Fitting an antibody to the helices of an EthD domain

A surface that mixes greasy side chains with charged ones poses a chemical problem: a binder must cover the hydrocarbon without burying polar groups that have no partner. The site here, on an EthD domain-containing protein from Bacillales, is such a surface, mostly helical with an adjoining loop.

The target sequence: MAKLIVIYEKPKDVEGFEKHYFGIHMPLARKFPKLTGASALRVVSAQNTDREPYLVVEAEFGSADDLRAALASAEGQAVTEDVANLIPFLHRPPVILIAE

The starting antibody Fv: VH: EVQLQESGPSLVKPSQTLSLTCSVTGDSIEYGLWSWIRKFPGNKLEYMGYIFYNDLRPYHPSLKSRISITRDTSKNQYYLQLNSVTTEDTATYYCARGNMDYWGQGTSVTVSS VL: DIVLTQSPATLSVTPGDSVSLSCRASQSIDFLLHWYQQKSHESPRLLIKYASILASGIPSRFSGSGSGTDFTLSINSVETEDFGMYFCQQFYNSGKTFGGGTKLEIK

The predicted pose of the binder on its target:
């Protein structure tokens, strides 16, 4: 089991970020091949960090190979490229983690 | 406000290399997706390619054999290089930000002997 | 590669008319389509993003609809400043292909 974890800091334009994320980005991400689970969690408290995490997103796959194949697919490339469309609403790019 | 400005030669001879610069102000090119587009005589638009910030993903830094798109983040500029030009490369060249909300004014390039 | 076919090639109208411009994709591109306006001697201007979302600063007389392979740009009550070229563009793959354009001209 493998997870793609994406951590967004508090946007400089929260309304613009949420409109694009939930209206465009999340629909694209739901099309990852072999996706077994997905969640978007609003951060309500953070300790030992000065980055102000805001939204934690998880995409789950049955294996690391499935996750790698999903990222290399046309659907995965569309999701990855769309992060560039979120950048105008953010101070900096999200943290992207691959975890097993 | 984000602004993009193309610069480079207006005349290039066949078989030479066309080199254009996009200068960006009001945004950093360190992140995001940054594009080159051209418009031929007859109002046909062609997406030429892009440079993308994410080093953690496979991407195509050059989509075809003649084109190269590079950047210099210290100057906040990105570049188009088109090799072995012909008269069919005569066009107006635009740079644009990845969500296409900001375009340069365009620069007219004629390929002629 | 993904081909976008725009129709009609030219549309002649009187100001005040309502019009629809078509863009058809050679394969499904989901909602990943943008519409642009380009007037003479100007850069393209983003009108509609993601098939149906009005871009910032664009008058509400413009609207977009469709998904999959068939897309429509609608202009309610054409104004004299609306004459010019209209292009669709797909963002489904890295080709990011444009349609051939529709010229909107005064009758």
């Amino acid at each position: 089991m493998a997870k793609l974890i994406v951590i967004y800091e508090k946007p400089k334009d929260v309304e613009g970020f949420e409109k694009h994320y939930f209206g465009i980005h999340m629909p694209l991400a739901r099309k990852f091949p072999k996706l077994t689970g997905a969640s978007a969690l609003r951060v309500v408290s953070a300790q030992n960090t000065d980055r102000e995490p805001y939204l934690v997103v998880e995409a789950e796959f049955g294996s690391a190979d499935d996750l790698r194949a999903a990222l290399a697919s046309a659907e995965g490339q569309a999701v990855t490229e769309d992060v560039a469309n979120l950048i105008p609403f953010l101070h900096r790019p999200p943290v992207i983690l691959i975890a097993e | 406000e984000v602004q993009l400005q193309e610069s480079g030669p207006s005349l290039v001879k066949p078989s030479q290399t066309l080199s254009l610069t996009c200068s960006v102000t009001g945004d950093s090119i360190e992140y995001g997706l940054w594009s080159w587009i051209r418009k031929f005589p007859g109002n046909k638009l062609e997406y030429m390619g892009y440079i993308f910030y994410n080093d953690l993903r496979p991407y195509h830094p050059s989509l075809k054999s003649r084109i190269s798109i590079t950047r210099d983040t210290s100057k906040n500029q990105y570049y188009l290089q088109l090799n072995s030009v012909t008269t069919e490369d005569t066009a107006t060249y635009y740079c644009a930000r990845g969500n296409m909300d900001y375009w340069g004014q365009g620069t007219s390039v004629t390929v002629s002997s | 590669d993904i081909v976008l076919t725009q129709s009609p090639a030219t549309l002649s109208v009187t100001p005040g008319d309502s019009v629809s411009l078509s863009c058809r994709a050679s394969q499904s591109i989901d909602f990943l389509l943008h519409w642009y306006q380009q007037k003479s001697h100007e850069s393209p201007r983003l009108l509609i993003k993601y098939a149906s979302i009005l871009a910032s600063g664009i008058p509400s007389r413009f609207s977009g609809s469709g998904s999959g392979t068939d897309f429509t740009l609608s202009i309610n009550s054409v104004e004299t400043e609306d004459f010019g070229m209209y292009f669709c563009q797909q963002f489904y793959n890295s080709g990011k292909t444009f349609g051939g354009g529709t010229k909107l001209e005064i009758k």

The structures and binding effects described here, however plausible, are computed and not measured. Binder residues are marked HC (heavy chain) or LC (light chain) and numbered sequentially along each chain; unmarked residues are the target's. Each candidate is built on, and compared with, the best so far, called the working design.

Problem: What does HC Y31->F / HC R97->K / LC Y92->N do? HC Y31 rests on P93, while HC R97 grazes P88 and LC Y92 grazes E75.

Solution: Predicted affinity falls, and the starting design stays. The candidate has no reliable modelled pose, so even these mild-looking replacements cannot be judged separately.

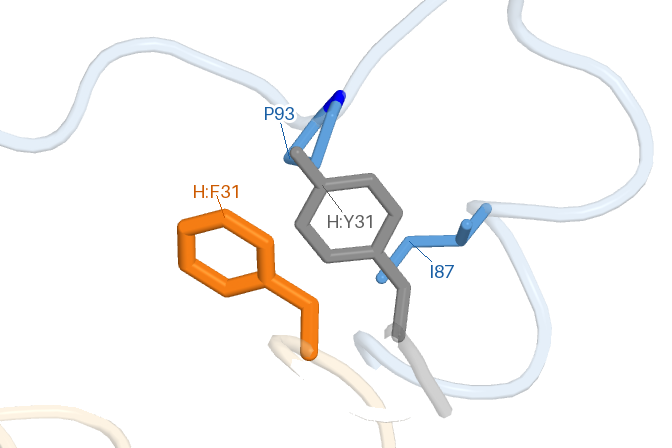
HC Y31->F near I87 and P93, with the old side chain gray, the new one orange and target residues blue, as in all the close-ups. The close-ups each come from a single predicted structure, whose polar contacts are dashed; the text goes by what most predictions agree on, which may be fewer bonds.

Problem: How does HC G98->Q / HC N99->E / LC L32->I fare? Both HC residues brush N85, HC N99 also skims P88, and LC L32 packs against L28.

Solution: Binding is predicted to weaken, and no trustworthy pose emerges. Added bulk and negative charge may suit the surface around N85 poorly, though the reshaped LC side chain could also matter.

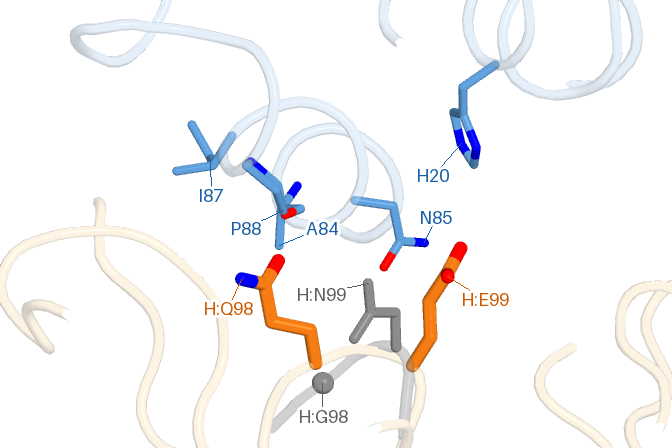
HC G98->Q / HC N99->E with H20, A84, N85, I87 and P88.

Problem: What follows from HC G32->I / HC Y50->E / LC Y50->R? HC G32 just reaches A84, and HC Y50 hydrogen-bonds to E81. LC Y50 lies against H20 and I24 and hydrogen-bonds to N85.

Solution: Predicted affinity falls sharply, leaving the pose uncertain. A glutamate facing E81 would be repelled, and arginine is probably a poor substitute for a ring against I24.

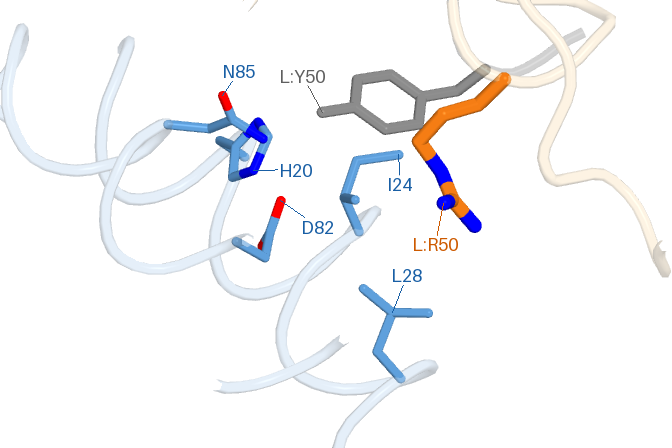
LC Y50->R overlaid on the working design's pose, with H20, I24, L28, D82 and N85.

Problem: What about LC D30->R / LC L32->T? LC D30 forms a salt bridge with K31, and LC L32 leans on L28.

Solution: The result is a large fall in predicted affinity, with no dependable pose. Arginine would set a positive charge against K31, while threonine offers L28 less hydrocarbon. Either could contribute.

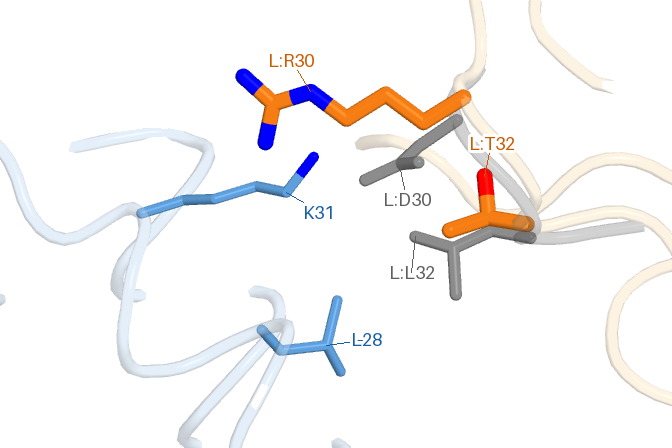
LC D30->R / LC L32->T overlaid on the working design's pose, with L28 and K31.

Problem: How does the interface respond to HC Y31->V / HC F52->Q / HC N99->S? HC Y31 covers P93, HC F52 lies over T80 and E81, and HC N99 lightly touches N85 and P88.

Solution: Predicted affinity falls steeply, and the candidate cannot be placed with confidence. Losing the broad packing faces of the aromatic rings is a likely cause.

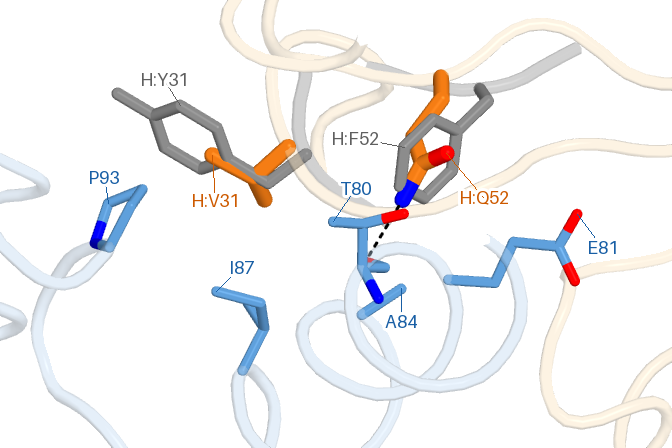
HC Y31->V / HC F52->Q with T80, E81, A84, I87 and P93.

Problem: What happens with HC P58->Q / HC G98->N? HC P58 has no lasting target contact, and HC G98 only brushes N85.

Solution: Predicted affinity rises, and this becomes the working design. HC N98 packs against A84 and hydrogen-bonds to its backbone, while HC Q58 grazes Q77. Elsewhere, HC Y53 gains packing with I87, HC N99 settles against N85, and LC Y50 hydrogen-bonds to D82.

Asparagine's short amide plausibly fills space that glycine left empty while satisfying a backbone polar group. The longer glutamine tried earlier may fit less well, but neither was tested alone, and removing the proline may help too.

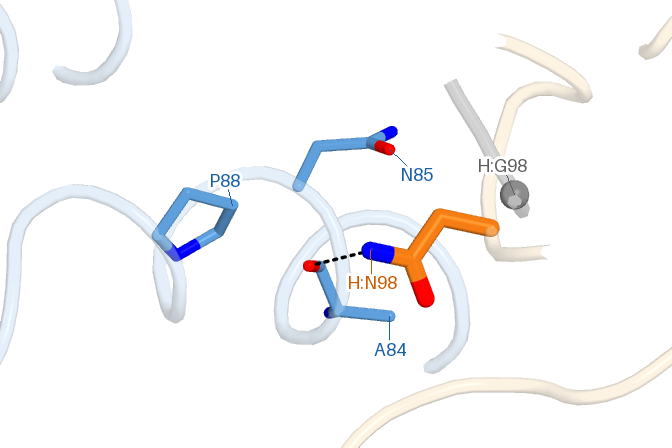
HC G98->N with A84, N85 and P88.

Problem: What comes of HC D55->G / HC N99->V / LC I53->V? HC D55 makes no steady contact, HC N99 now packs against N85, and LC I53 skims I24.

Solution: Predicted affinity holds about level, so the working design stands. HC G55 remains out of contact, HC V99 only grazes N85, and LC V53 loses touch with I24. The weakened contacts apparently contribute little.

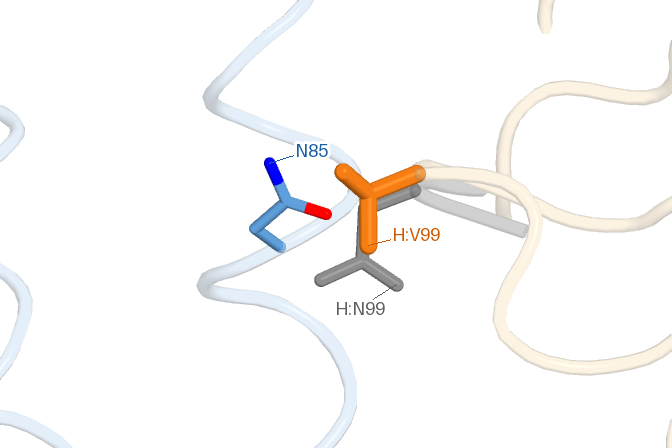
HC N99->V beside N85.

Problem: And HC D55->G / LC I53->V on their own? Again, HC D55 has no stable partner and LC I53 is at the edge of I24.

Solution: There is little change in predicted affinity, and neither replacement is kept. HC G55 finds no partner, and LC V53 brushes I24. Comparison with the previous candidate suggests that valine and asparagine serve about equally at HC 99.

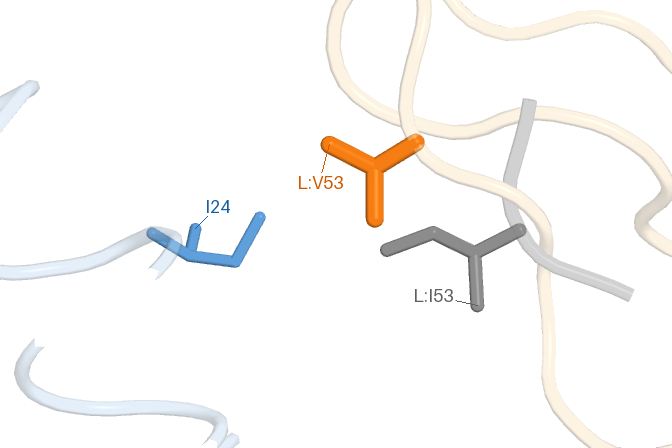
LC I53->V beside I24.

Problem: Where does HC R57->L / HC N99->S / LC D30->S lead? HC R57 has no steady contact, HC N99 rests against N85, and LC D30 pairs with K31.

Solution: Predicted affinity rises, and all three replacements are carried forward. HC S99 hydrogen-bonds to N85 through its backbone and side chain. HC L57 stays out of contact, and LC S30 barely reaches K31. LC L32 also gains packing with A78, and LC Y50 with L28.

The small hydroxyl seems to suit N85, and the K31 salt bridge appears dispensable, although credit cannot be divided. Serine at HC 99 also featured in an earlier setback, which points suspicion there toward the lost rings.

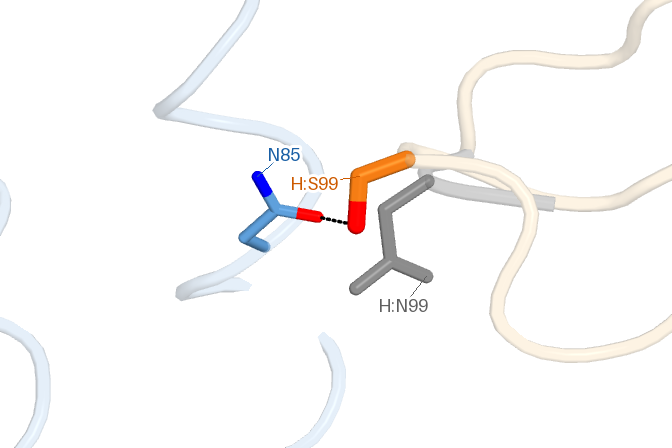
HC N99->S beside N85.

Problem: What is the effect of HC Y53->W / LC F31->T? HC Y53 spans I87 and P93, and LC F31 packs against L28 and K31.

Solution: Predicted affinity falls a long way, with no convincing pose. Tryptophan may be too bulky for the tyrosine's place, and threonine gives up a ring's worth of packing. This pair cannot tell us which matters.

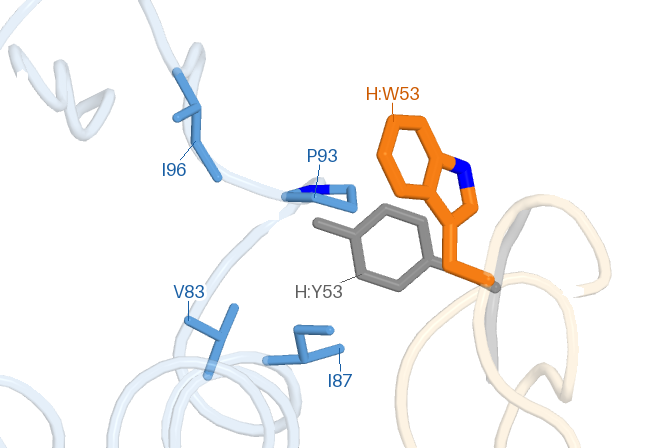
HC Y53->W overlaid on the working design's pose, with V83, I87, P93 and I96.

Problem: How does HC Y53->H / LC K96->R compare? HC Y53 sits on I87 and P93, and LC K96 makes a salt bridge with E81.

Solution: A steep fall in predicted affinity follows, and the pose is unresolved. Histidine is smaller and more polar, perhaps a poor match for those hydrophobic residues. Arginine keeps the charge, but its wider tip may not fit beside E81.

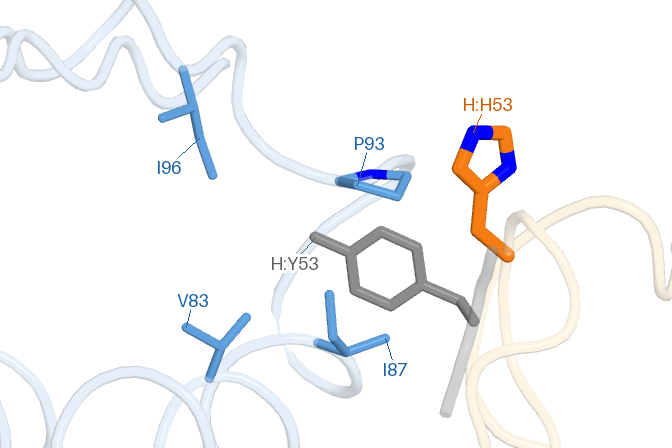
HC Y53->H with V83, I87, P93 and I96.

Problem: What does HC L33->F / HC Y50->H / LC Y50->F bring? HC L33 and HC Y50 both press on E81, the latter also hydrogen-bonding to it. LC Y50 covers I24 and L28 and hydrogen-bonds to D82.

Solution: Modelled binding is far weaker, without a credible pose. Both tyrosines lose the hydroxyls suited to bonding with carboxylates, which may explain it, and phenylalanine could crowd E81.

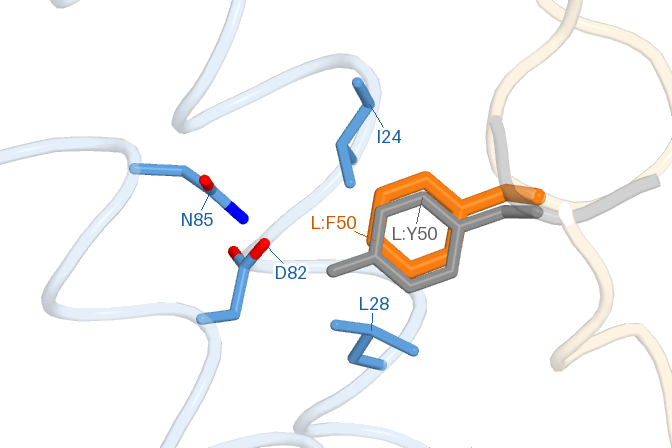
LC Y50->F overlaid on the working design's pose, with I24, L28, D82 and N85.

Problem: What about HC Q58->H / LC F31->N / LC K49->Y? HC Q58 by now hydrogen-bonds to E81, and LC F31 lies against L28 and K31. LC K49, a framework residue, grazes I24.

Solution: Predicted affinity rises, making this the working design. LC Y49 packs against I24, while HC H58 has no steady contact and LC N31 only skims L28 and K31. A ring against isoleucine is the most visible gain and may outweigh the losses. The ring at LC 31 appears optional, shifting suspicion for the earlier setback toward tryptophan at HC 53.

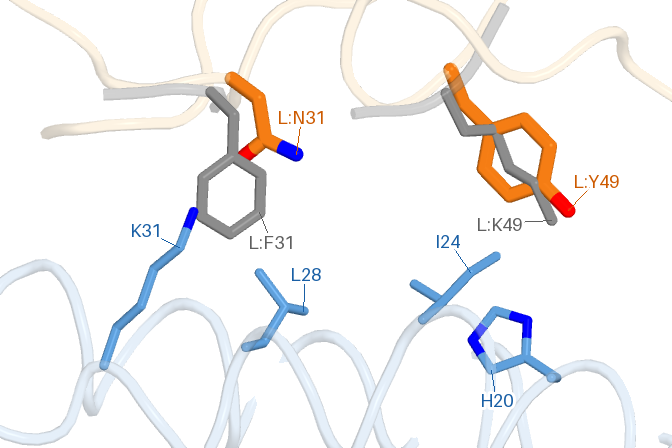
LC F31->N / LC K49->Y with H20, I24, L28 and K31.

Problem: What results from LC L32->R / LC Y50->V? LC L32 now rests on A78, and LC Y50 still bridges I24, L28 and D82.

Solution: Predicted affinity falls heavily, and no pose is secure. Valine lacks tyrosine's reach and hydroxyl, and arginine probably fits badly against a small nonpolar alanine.

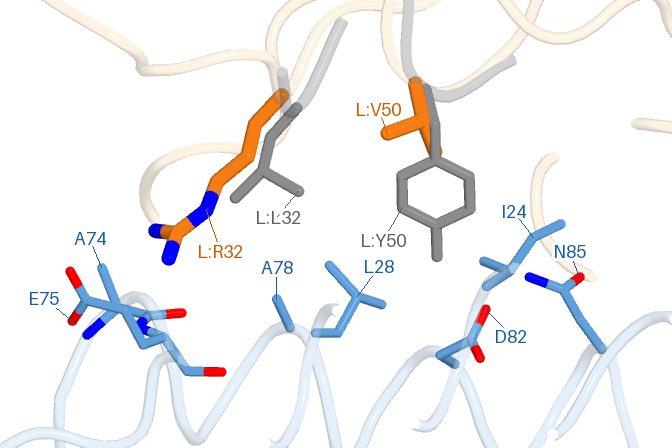
LC L32->R / LC Y50->V overlaid on the working design's pose, with I24, L28, A74, E75, A78, D82 and N85.

Problem: How does HC Y53->W / HC H58->Q / LC Y49->K fare? HC Y53 packs against I87 and P93, HC H58 has no regular partner, and LC Y49 covers I24.

Solution: The fall in predicted affinity is large. HC W53 packs against V83 and I87 but leaves P93, and HC Y31 loses its contact with I87. HC Q58 merely brushes Q77, and LC K49 makes no steady contact. The bigger ring probably disturbs its neighbour, while the lost packing on I24 may add to the cost.

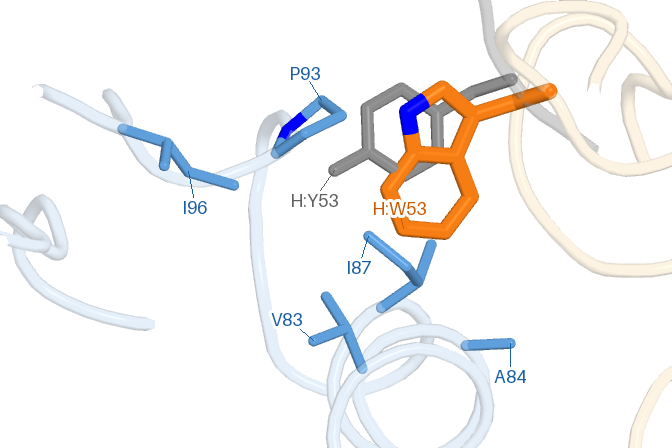
HC Y53->W with V83, A84, I87, P93 and I96.

The best design overall carries HC R57->L / HC P58->H / HC G98->N / HC N99->S / LC D30->S / LC F31->N / LC K49->Y. Its predicted affinity is far above the start's, and its modelled interface is moderately confident.

Its sequence: VH: EVQLQESGPSLVKPSQTLSLTCSVTGDSIEYGLWSWIRKFPGNKLEYMGYIFYNDLLHYHPSLKSRISITRDTSKNQYYLQLNSVTTEDTATYYCARNSMDYWGQGTSVTVSS VL: DIVLTQSPATLSVTPGDSVSLSCRASQSISNLLHWYQQKSHESPRLLIYYASILASGIPSRFSGSGSGTDFTLSINSVETEDFGMYFCQQFYNSGKTFGGGTKLEIK

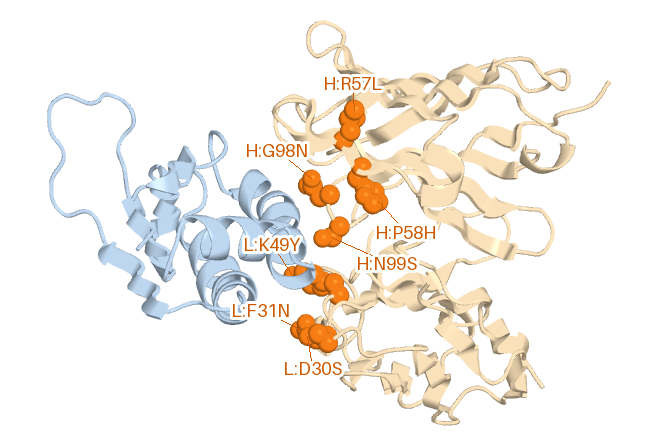
The whole final complex, target pale blue and binder pale orange, with side chains that differ from the start as orange spheres.

For this target, the predictions favor rings over the hydrophobic patches: HC Y31 and HC Y53 on I87 and P93, HC F52 on T80, V83 and A84, and LC Y49 and LC Y50 on I24, the latter also reaching L28. Leucines at HC 33 and LC 32 cover A84 and A78.

They also favor matched partners for the polar groups. E81 takes the hydroxyl of HC Y50 and the charge of LC K96, and D82 takes the hydroxyl of LC Y50. Short polar side chains suit the A84 backbone (HC N98), N85 (HC S99) and K31, to which LC S30 hydrogen-bonds in the final model.

Although no replacement was tested alone, the predictions argue against like charges facing E81 or K31, losing either position 50 tyrosine, replacing LC L32, and putting tryptophan or histidine at HC 53.